Client: A tryptophan lies among other aromatic residues at this site on my target, a class I SAM-dependent methyltransferase from an unclassified Hymenobacter.

Target sequence: MQSRGFTDVKAIDQSAGAVQVMQSRGVSEVAQRDIFAPRPAQERPYDTILMLMNGLGLAGTLEGLDKFLAHARTLLAPDGQILATSSDISYLYEDEEGALVFNLNGPYYGEVTYTFHYKDQAGEPFPWLFIDAALLEDAAQQAGYEVDFLGNDDNGQYLVRLTLVGGFEPGTE

Starting minibinder, 64 residues: MRILIMLPTRQYPQYPQPVIDVVEDEERGIVTIRIALTDDPDEPEKGLVADVELQGDNVRVREH

Consultant: That is the target's W128. The binder's first strand pairs with target strands around D8 to I12 and T48 to L50, its next loop reaches W128, and its second strand follows Q23 to R25. Every structure and outcome here is computed, with no experimental confirmation.

Client: Swaps are in the binder, and the contacts I name are target residues. L4 rests against K10, I12 and Y46, I20 against M22 and V27, and T9 grazes D13 to S15. What does L4F+T9H+I20E do to binding?

Consultant: Predicted binding weakens sharply, and no reliable pose emerges. Phenylalanine may crowd its site, or glutamate may suit nonpolar neighbours poorly.

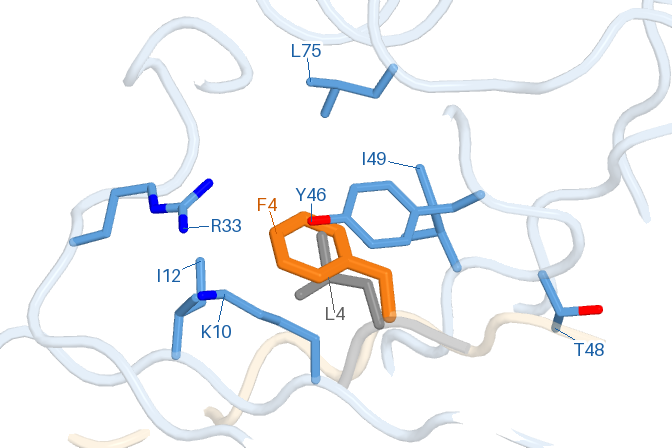
L4F near target K10, I12 and Y46, with old side chains gray, new ones orange and target residues blue. Only one of the repeated predictions is pictured each time, with dashes for its possible hydrogen bonds; the discussion ignores those that don't recur across predictions.

Client: I3 lies against T7, V9, T48 and L50, next to L4. What does I3D+L4T do to affinity?

Consultant: It lowers predicted affinity greatly. The strand slips, putting binder T4 in I3's place and D3 against target Y46. Aspartate probably fits the original nonpolar site badly.

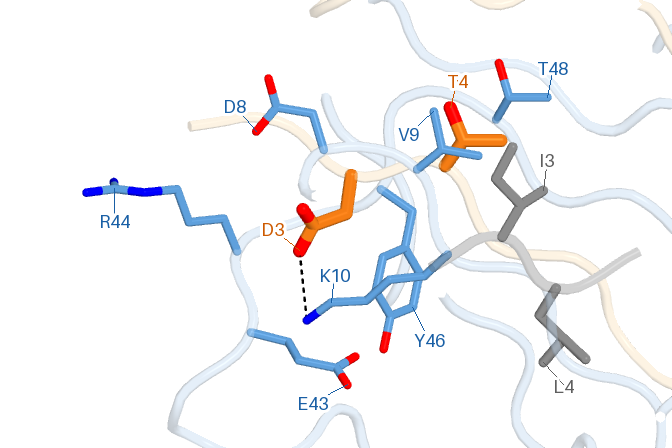
I3D+L4T near target D8, K10 and Y46, with the old binder overlaid on the new pose.

Client: M6 nestles among I12, I35, I49, M51 and F68, while L54 brushes T48 and L83. Is M6A+L54G a stronger binder than the running best?

Consultant: No, it is predicted weaker. Alanine keeps the backbone bond to target L50 but packs only against I12, and glycine makes no lasting contact. An underfilled pocket is a likely cause.

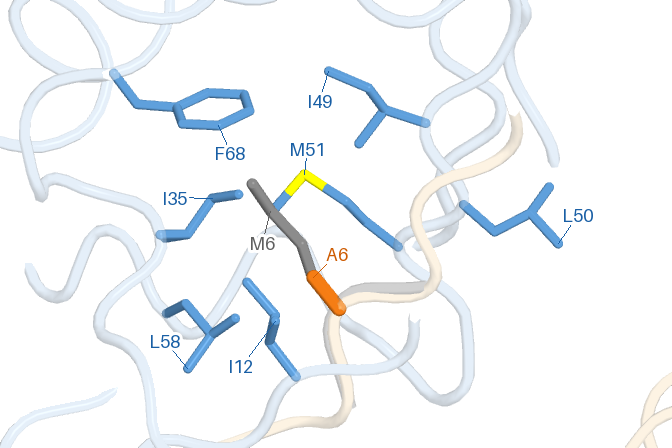
M6A among target I12, I35, M51 and F68.

Client: L7 touches D13 and M22, and P13 touches Q121. How does binding respond to L7S+P13T?

Consultant: In the prediction it weakens greatly. Serine hydrogen-bonds to target D13 but leaves M22, and threonine just grazes F116. The second strand also loses its backbone bonds to target Q23, so the loop changes may spread outward.

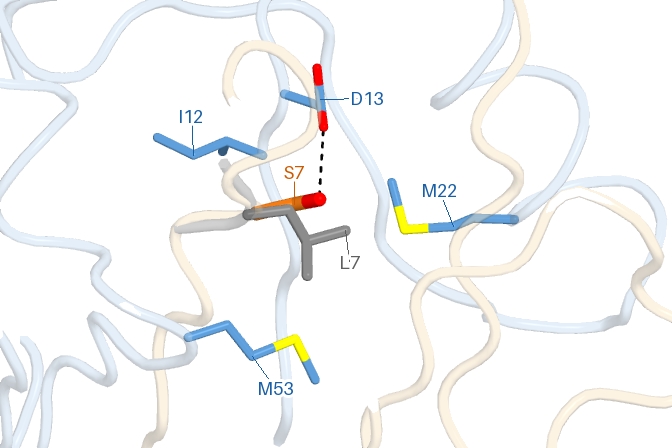
L7S beside target I12, D13 and M22.

Client: With P13 on Q121 and the binder's I35 on M53, what does P13D+I35W do to affinity?

Consultant: Computed affinity falls steeply. Tryptophan reaches target L52 as well as M53, but aspartate finds no stable partner. Losing proline's rigidity could unsettle the loop, though the added bulk may matter too.

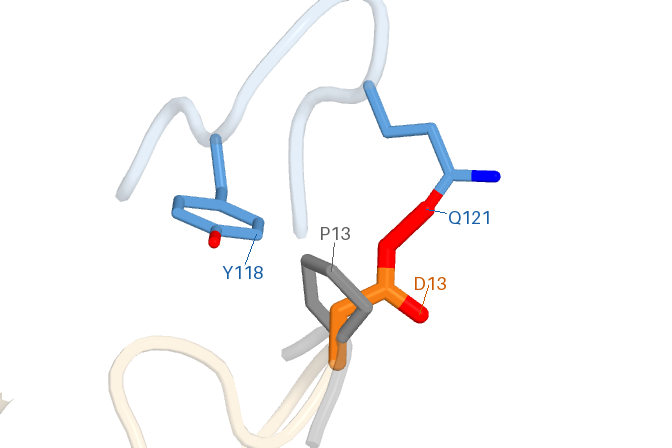
P13D near target Y118 and Q121.

Client: Q17 touches V21 and Q23 and hydrogen-bonds to V21's backbone, while E26 skims R4 and G5. Is Q17Y+E26P stronger?

Consultant: Yes, it is predicted stronger and becomes the running best. Tyrosine lies against target V21, proline meets F6, and binder Q11 gains a hydrogen bond to target Y114. Nonpolar packing may outweigh the backbone bonds lost at target Q23, but neither swap can be credited alone.

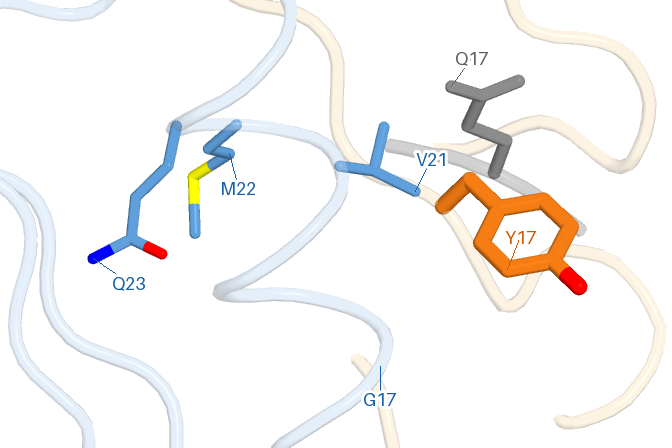
Q17Y beside target V21, M22 and Q23.

Client: Here Y12 touches M53 and hydrogen-bonds to its backbone, P13 rests on F116, and A36 grazes M53. What does Y12L+P13E+A36P do to binding?

Consultant: Modelled binding is far weaker. Leucine moves over to target F116, Y118 and their neighbours, while the other new residues hold no contact. Losing both tyrosine's hydroxyl and proline's constraint plausibly rearranges the loop.

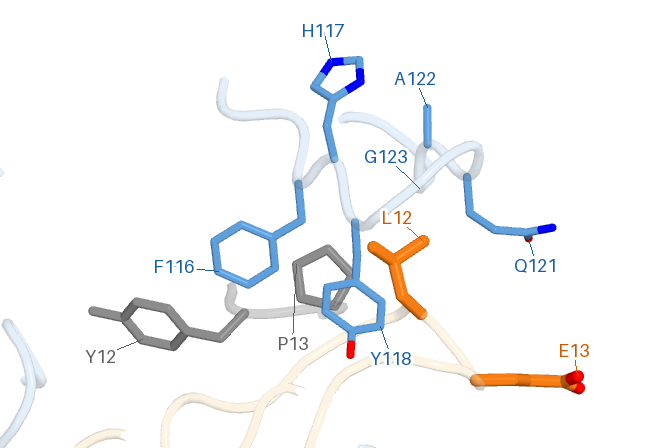
Y12L+P13E near target F116, Y118 and Q121, with the old binder overlaid on the new pose.

Client: M1 pairs with F6 and D8 and touches D47. Q11 hydrogen-bonds to Y114 and touches W128, and A36 still grazes M53. What does M1Q+Q11L+A36S do to affinity?

Consultant: It raises predicted affinity, so these swaps join the running best. Leucine settles against target Y114, W128 and F130, glutamine keeps the pairing and adds T7, and serine stays clear. A hydrocarbon side chain should suit that aromatic patch, although Q11L is never tried alone.

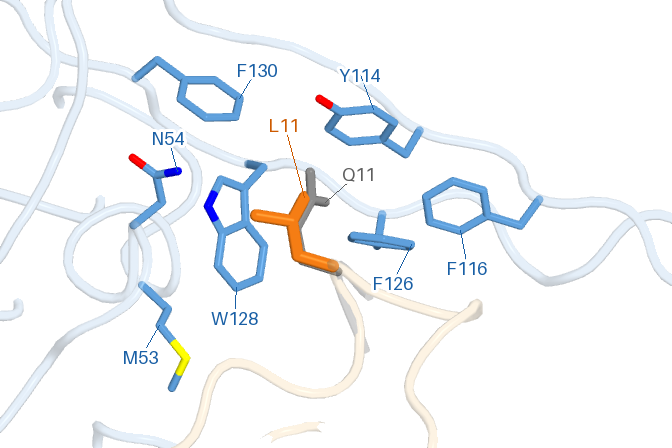
Q11L among target Y114, W128 and F130.

Client: I3 now touches V9, T48 and L50, and L4 still touches K10, I12 and Y46. Is I3E+L4K stronger than the running best?

Consultant: No, far weaker by prediction. The strand slides two positions, leaving binder E3 near the like-charged target D47 and K4 by target R44 and Y46. The shift probably spares both charges from burial.

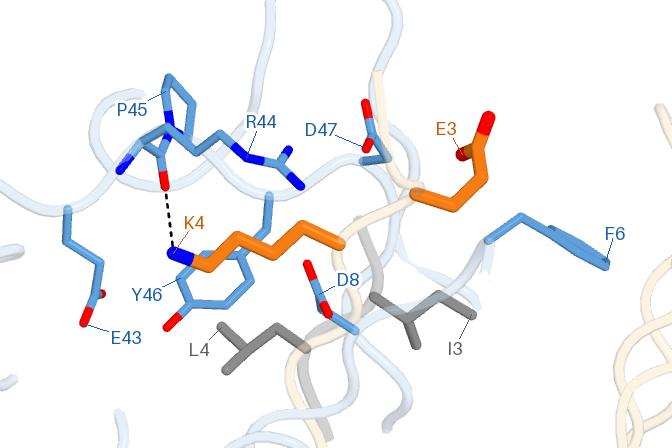
I3E+L4K near target D8, Y46 and D47, with the old binder overlaid on the new pose.

Client: P13 sits on F116, and D21 forms a salt bridge with R25. What happens to binding with P13N+D21S?

Consultant: It is predicted to weaken. Asparagine still touches target F116, but serine gives up the salt bridge. Either that loss or a looser loop could be responsible.

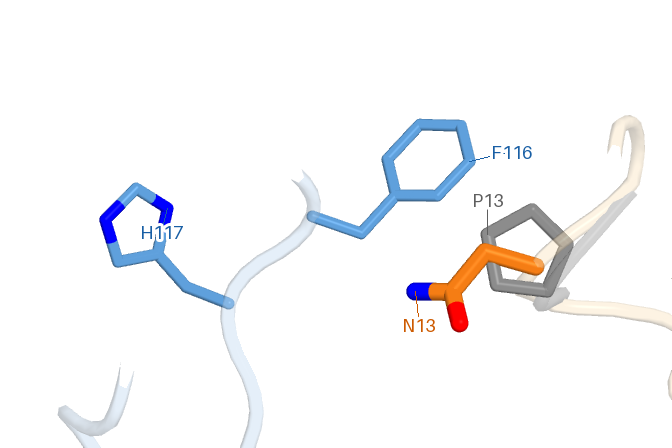
P13N beside target F116 and H117.

Client: M6 fills its pocket, binder I35 touches M53, and L54 brushes T48, Q81 and L83. How does M6V+I35A+L54W affect affinity?

Consultant: Expected affinity drops. Valine no longer reaches target I49 or F68, and alanine hardly meets M53. Tryptophan gains packing on target T48 and L50, apparently without making up for the smaller side chains.

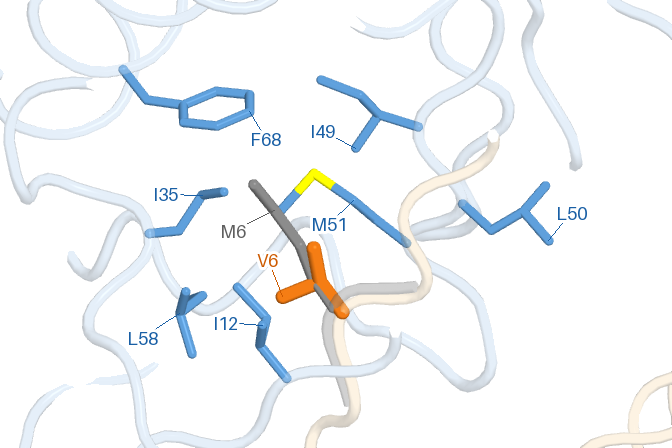
M6V among target I12, I35, M51 and F68.

Client: P18 touches A18 and M22, V22 touches V9 and G26, and E63 hydrogen-bonds to T85, Q157 and M53's backbone. Is P18L+V22T+E63K stronger?

Consultant: No, it is modelled as weaker. Leucine shifts its backbone pairing to target Q20 and M22, and threonine loses V9. Lysine forms a salt bridge with target D153 but abandons M53 and T85, perhaps a poor trade.

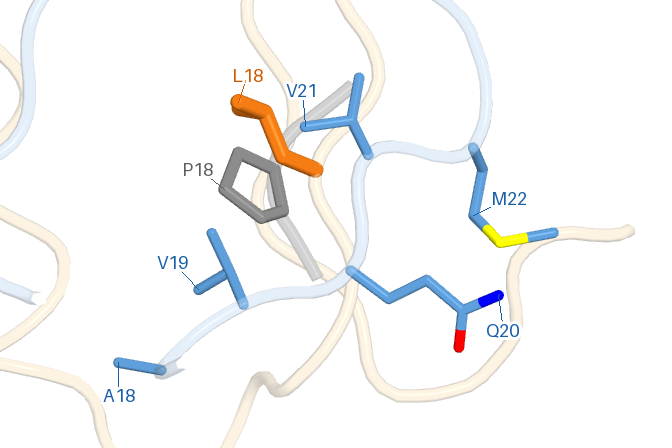
P18L beside target V19, Q20, V21 and M22.

Client: Q1 touches T7 and D47, and M6 spans its pocket from I12 to F68. What does Q1M+M6L do to binding?

Consultant: Nothing notable; predicted binding holds steady, and the running best stays. Leucine reaches the same pocket residues, suggesting that size and hydrophobicity matter more than sulfur. At position 1, methionine loses target T7 but keeps the backbone pairing.

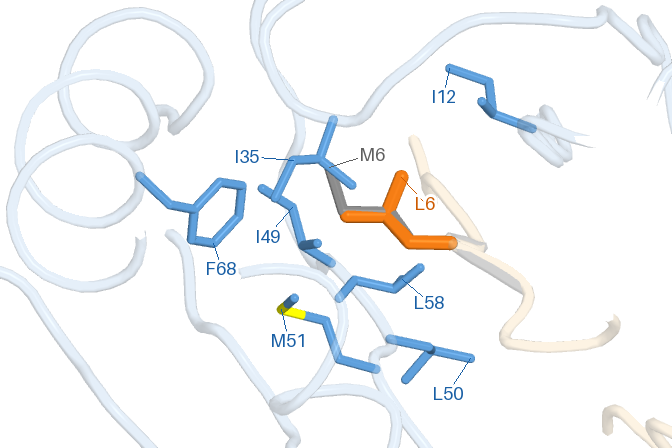
M6L among target I12, I35, I49, M51 and F68.

Client: R2 forms salt bridges with D8 and E43 and lies close to K10, while Y17 rests on V21. What does R2I+Y17W do to affinity?

Consultant: Predicted affinity hardly moves, so neither is kept. Isoleucine touches target D8 and Y46 and preserves the backbone bonds to D47 and T48, while tryptophan stays on V21. The salt bridges seem dispensable, perhaps because repulsion from target K10 goes with them.

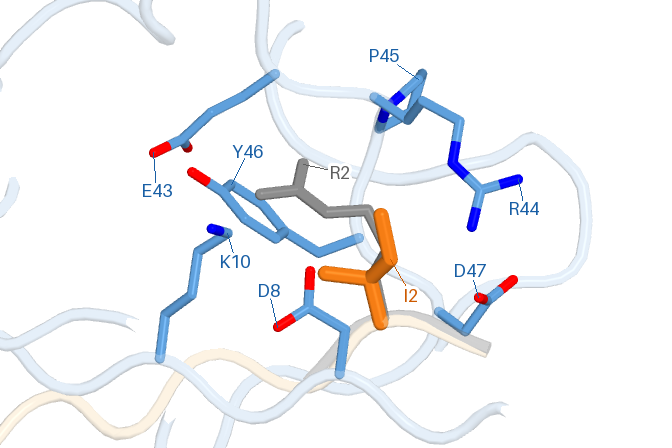
R2I near target D8, K10, E43 and Y46.

Client: L4 sits between K10, I12 and Y46, and I33 grazes L50. Is L4F+I33Y stronger?

Consultant: No, it is predicted far weaker, without a trustworthy pose. Both designs containing L4F end this way, which suggests the ring is too bulky, although other swaps accompany it each time.

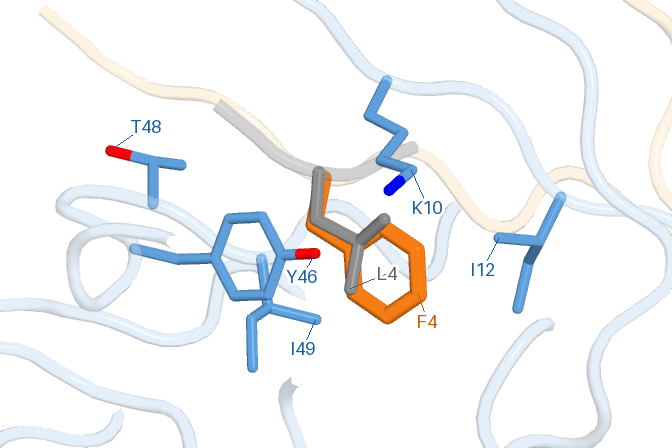
L4F near target K10, I12, Y46 and I49.

Client: M6 occupies its pocket, Y12 hydrogen-bonds to M53 and N54, and D21 pairs with R25. What does M6W+Y12W+D21T do to binding?

Consultant: Computed binding weakens. Binder W6 reaches target L58 but loses I49, M51 and F68, so it may be the wrong shape. Binder W12 keeps only the bond to target M53, and threonine forfeits the salt bridge, either of which could contribute.

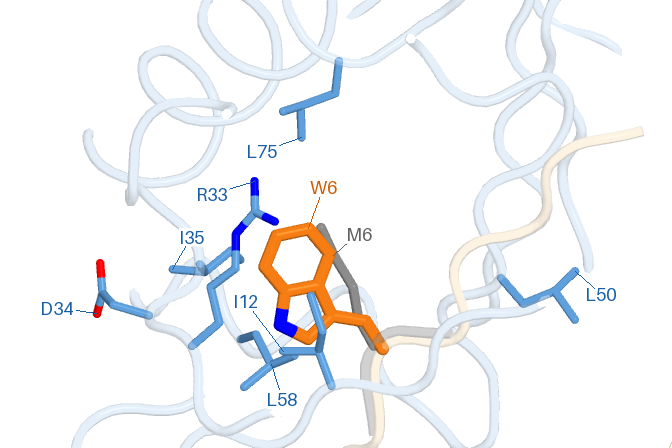
M6W near target I12, I35 and L58.

Client: R2 bridges to D8 and E43, I3 touches V9, T48 and L50, and E63 bonds to M53, T85 and Q157. What does R2Y+I3W+E63Y do to affinity?

Consultant: It lowers predicted affinity. The first strand stays paired, with its new rings packed against the target, while binder Y63 keeps target Q157 and touches D153 but loses M53 and T85. Since position 2 tolerates losing its charge, I suspect bulk or those missing hydrogen bonds.

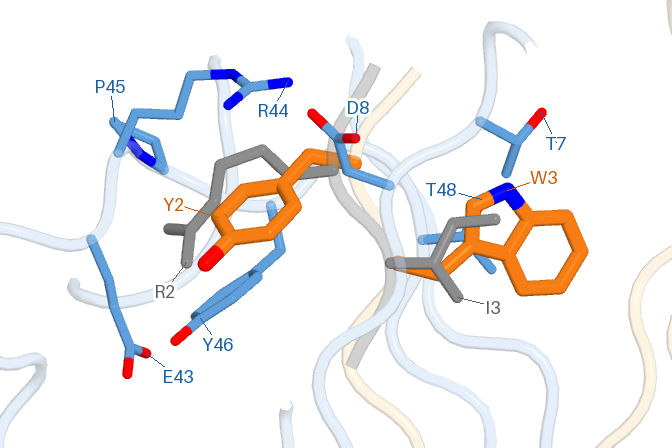
R2Y+I3W near target T7, D8, Y46 and T48.

Client: Q1 touches T7 and D47, and L4 touches K10, I12 and Y46. Is Q1I+L4S stronger?

Consultant: No, the prediction is weaker. Isoleucine leans on target F6. Serine keeps the backbone pairing and touches target Y46 and I49 but loses K10 and I12, probably leaving a gap.

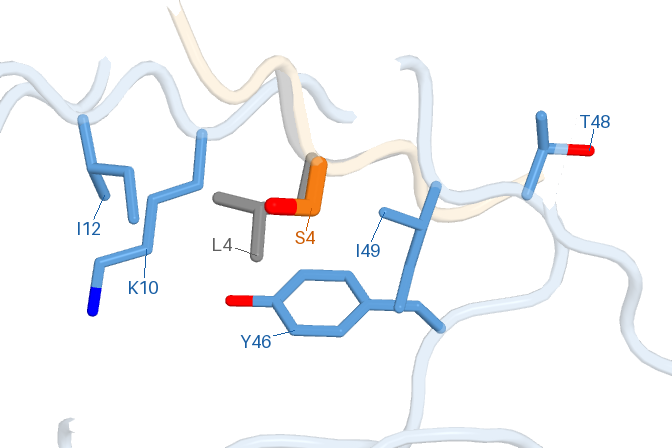
L4S near target K10, I12, Y46 and I49.

Client: Which design comes out best, and what does this target want?

Consultant: The best carries M1Q+Q11L+Q17Y+E26P+A36S. It is predicted to bind far better than the start, with a confidently modelled interface.

Final sequence: QRILIMLPTRLYPQYPYPVIDVVEDPERGIVTIRISLTDDPDEPEKGLVADVELQGDNVRVREH

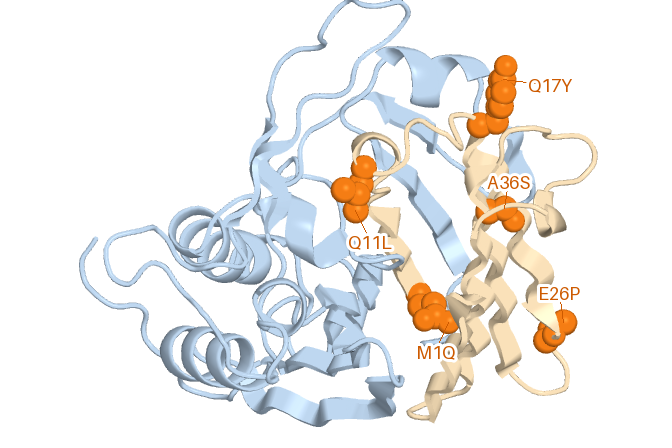
The final complex, with the target pale blue, the binder pale orange and changed side chains as orange spheres.

Consultant: The predictions favor a first strand paired with the target on both sides. It carries isoleucine at binder position 3, leucine at 4, and methionine or leucine at 6, in the pocket lined by target I12, I35, I49, M51 and F68. Positions 1 and 2 look more forgiving, provided their backbone bonds survive.

Beyond that strand, they favor binder L7 on target M22, L11 against the aromatic patch around target W128, Y12 bonded to target M53, proline at 13, and tyrosine or tryptophan at 17 over target V21. Binder D21 and E63 supply polar links to target R25 and to T85 and Q157.

They disfavor charges at binder positions 3 and 4, much smaller or bulkier side chains at 4 and 6, and replacing P13. Because every design combines swaps, each single-position preference remains an inference.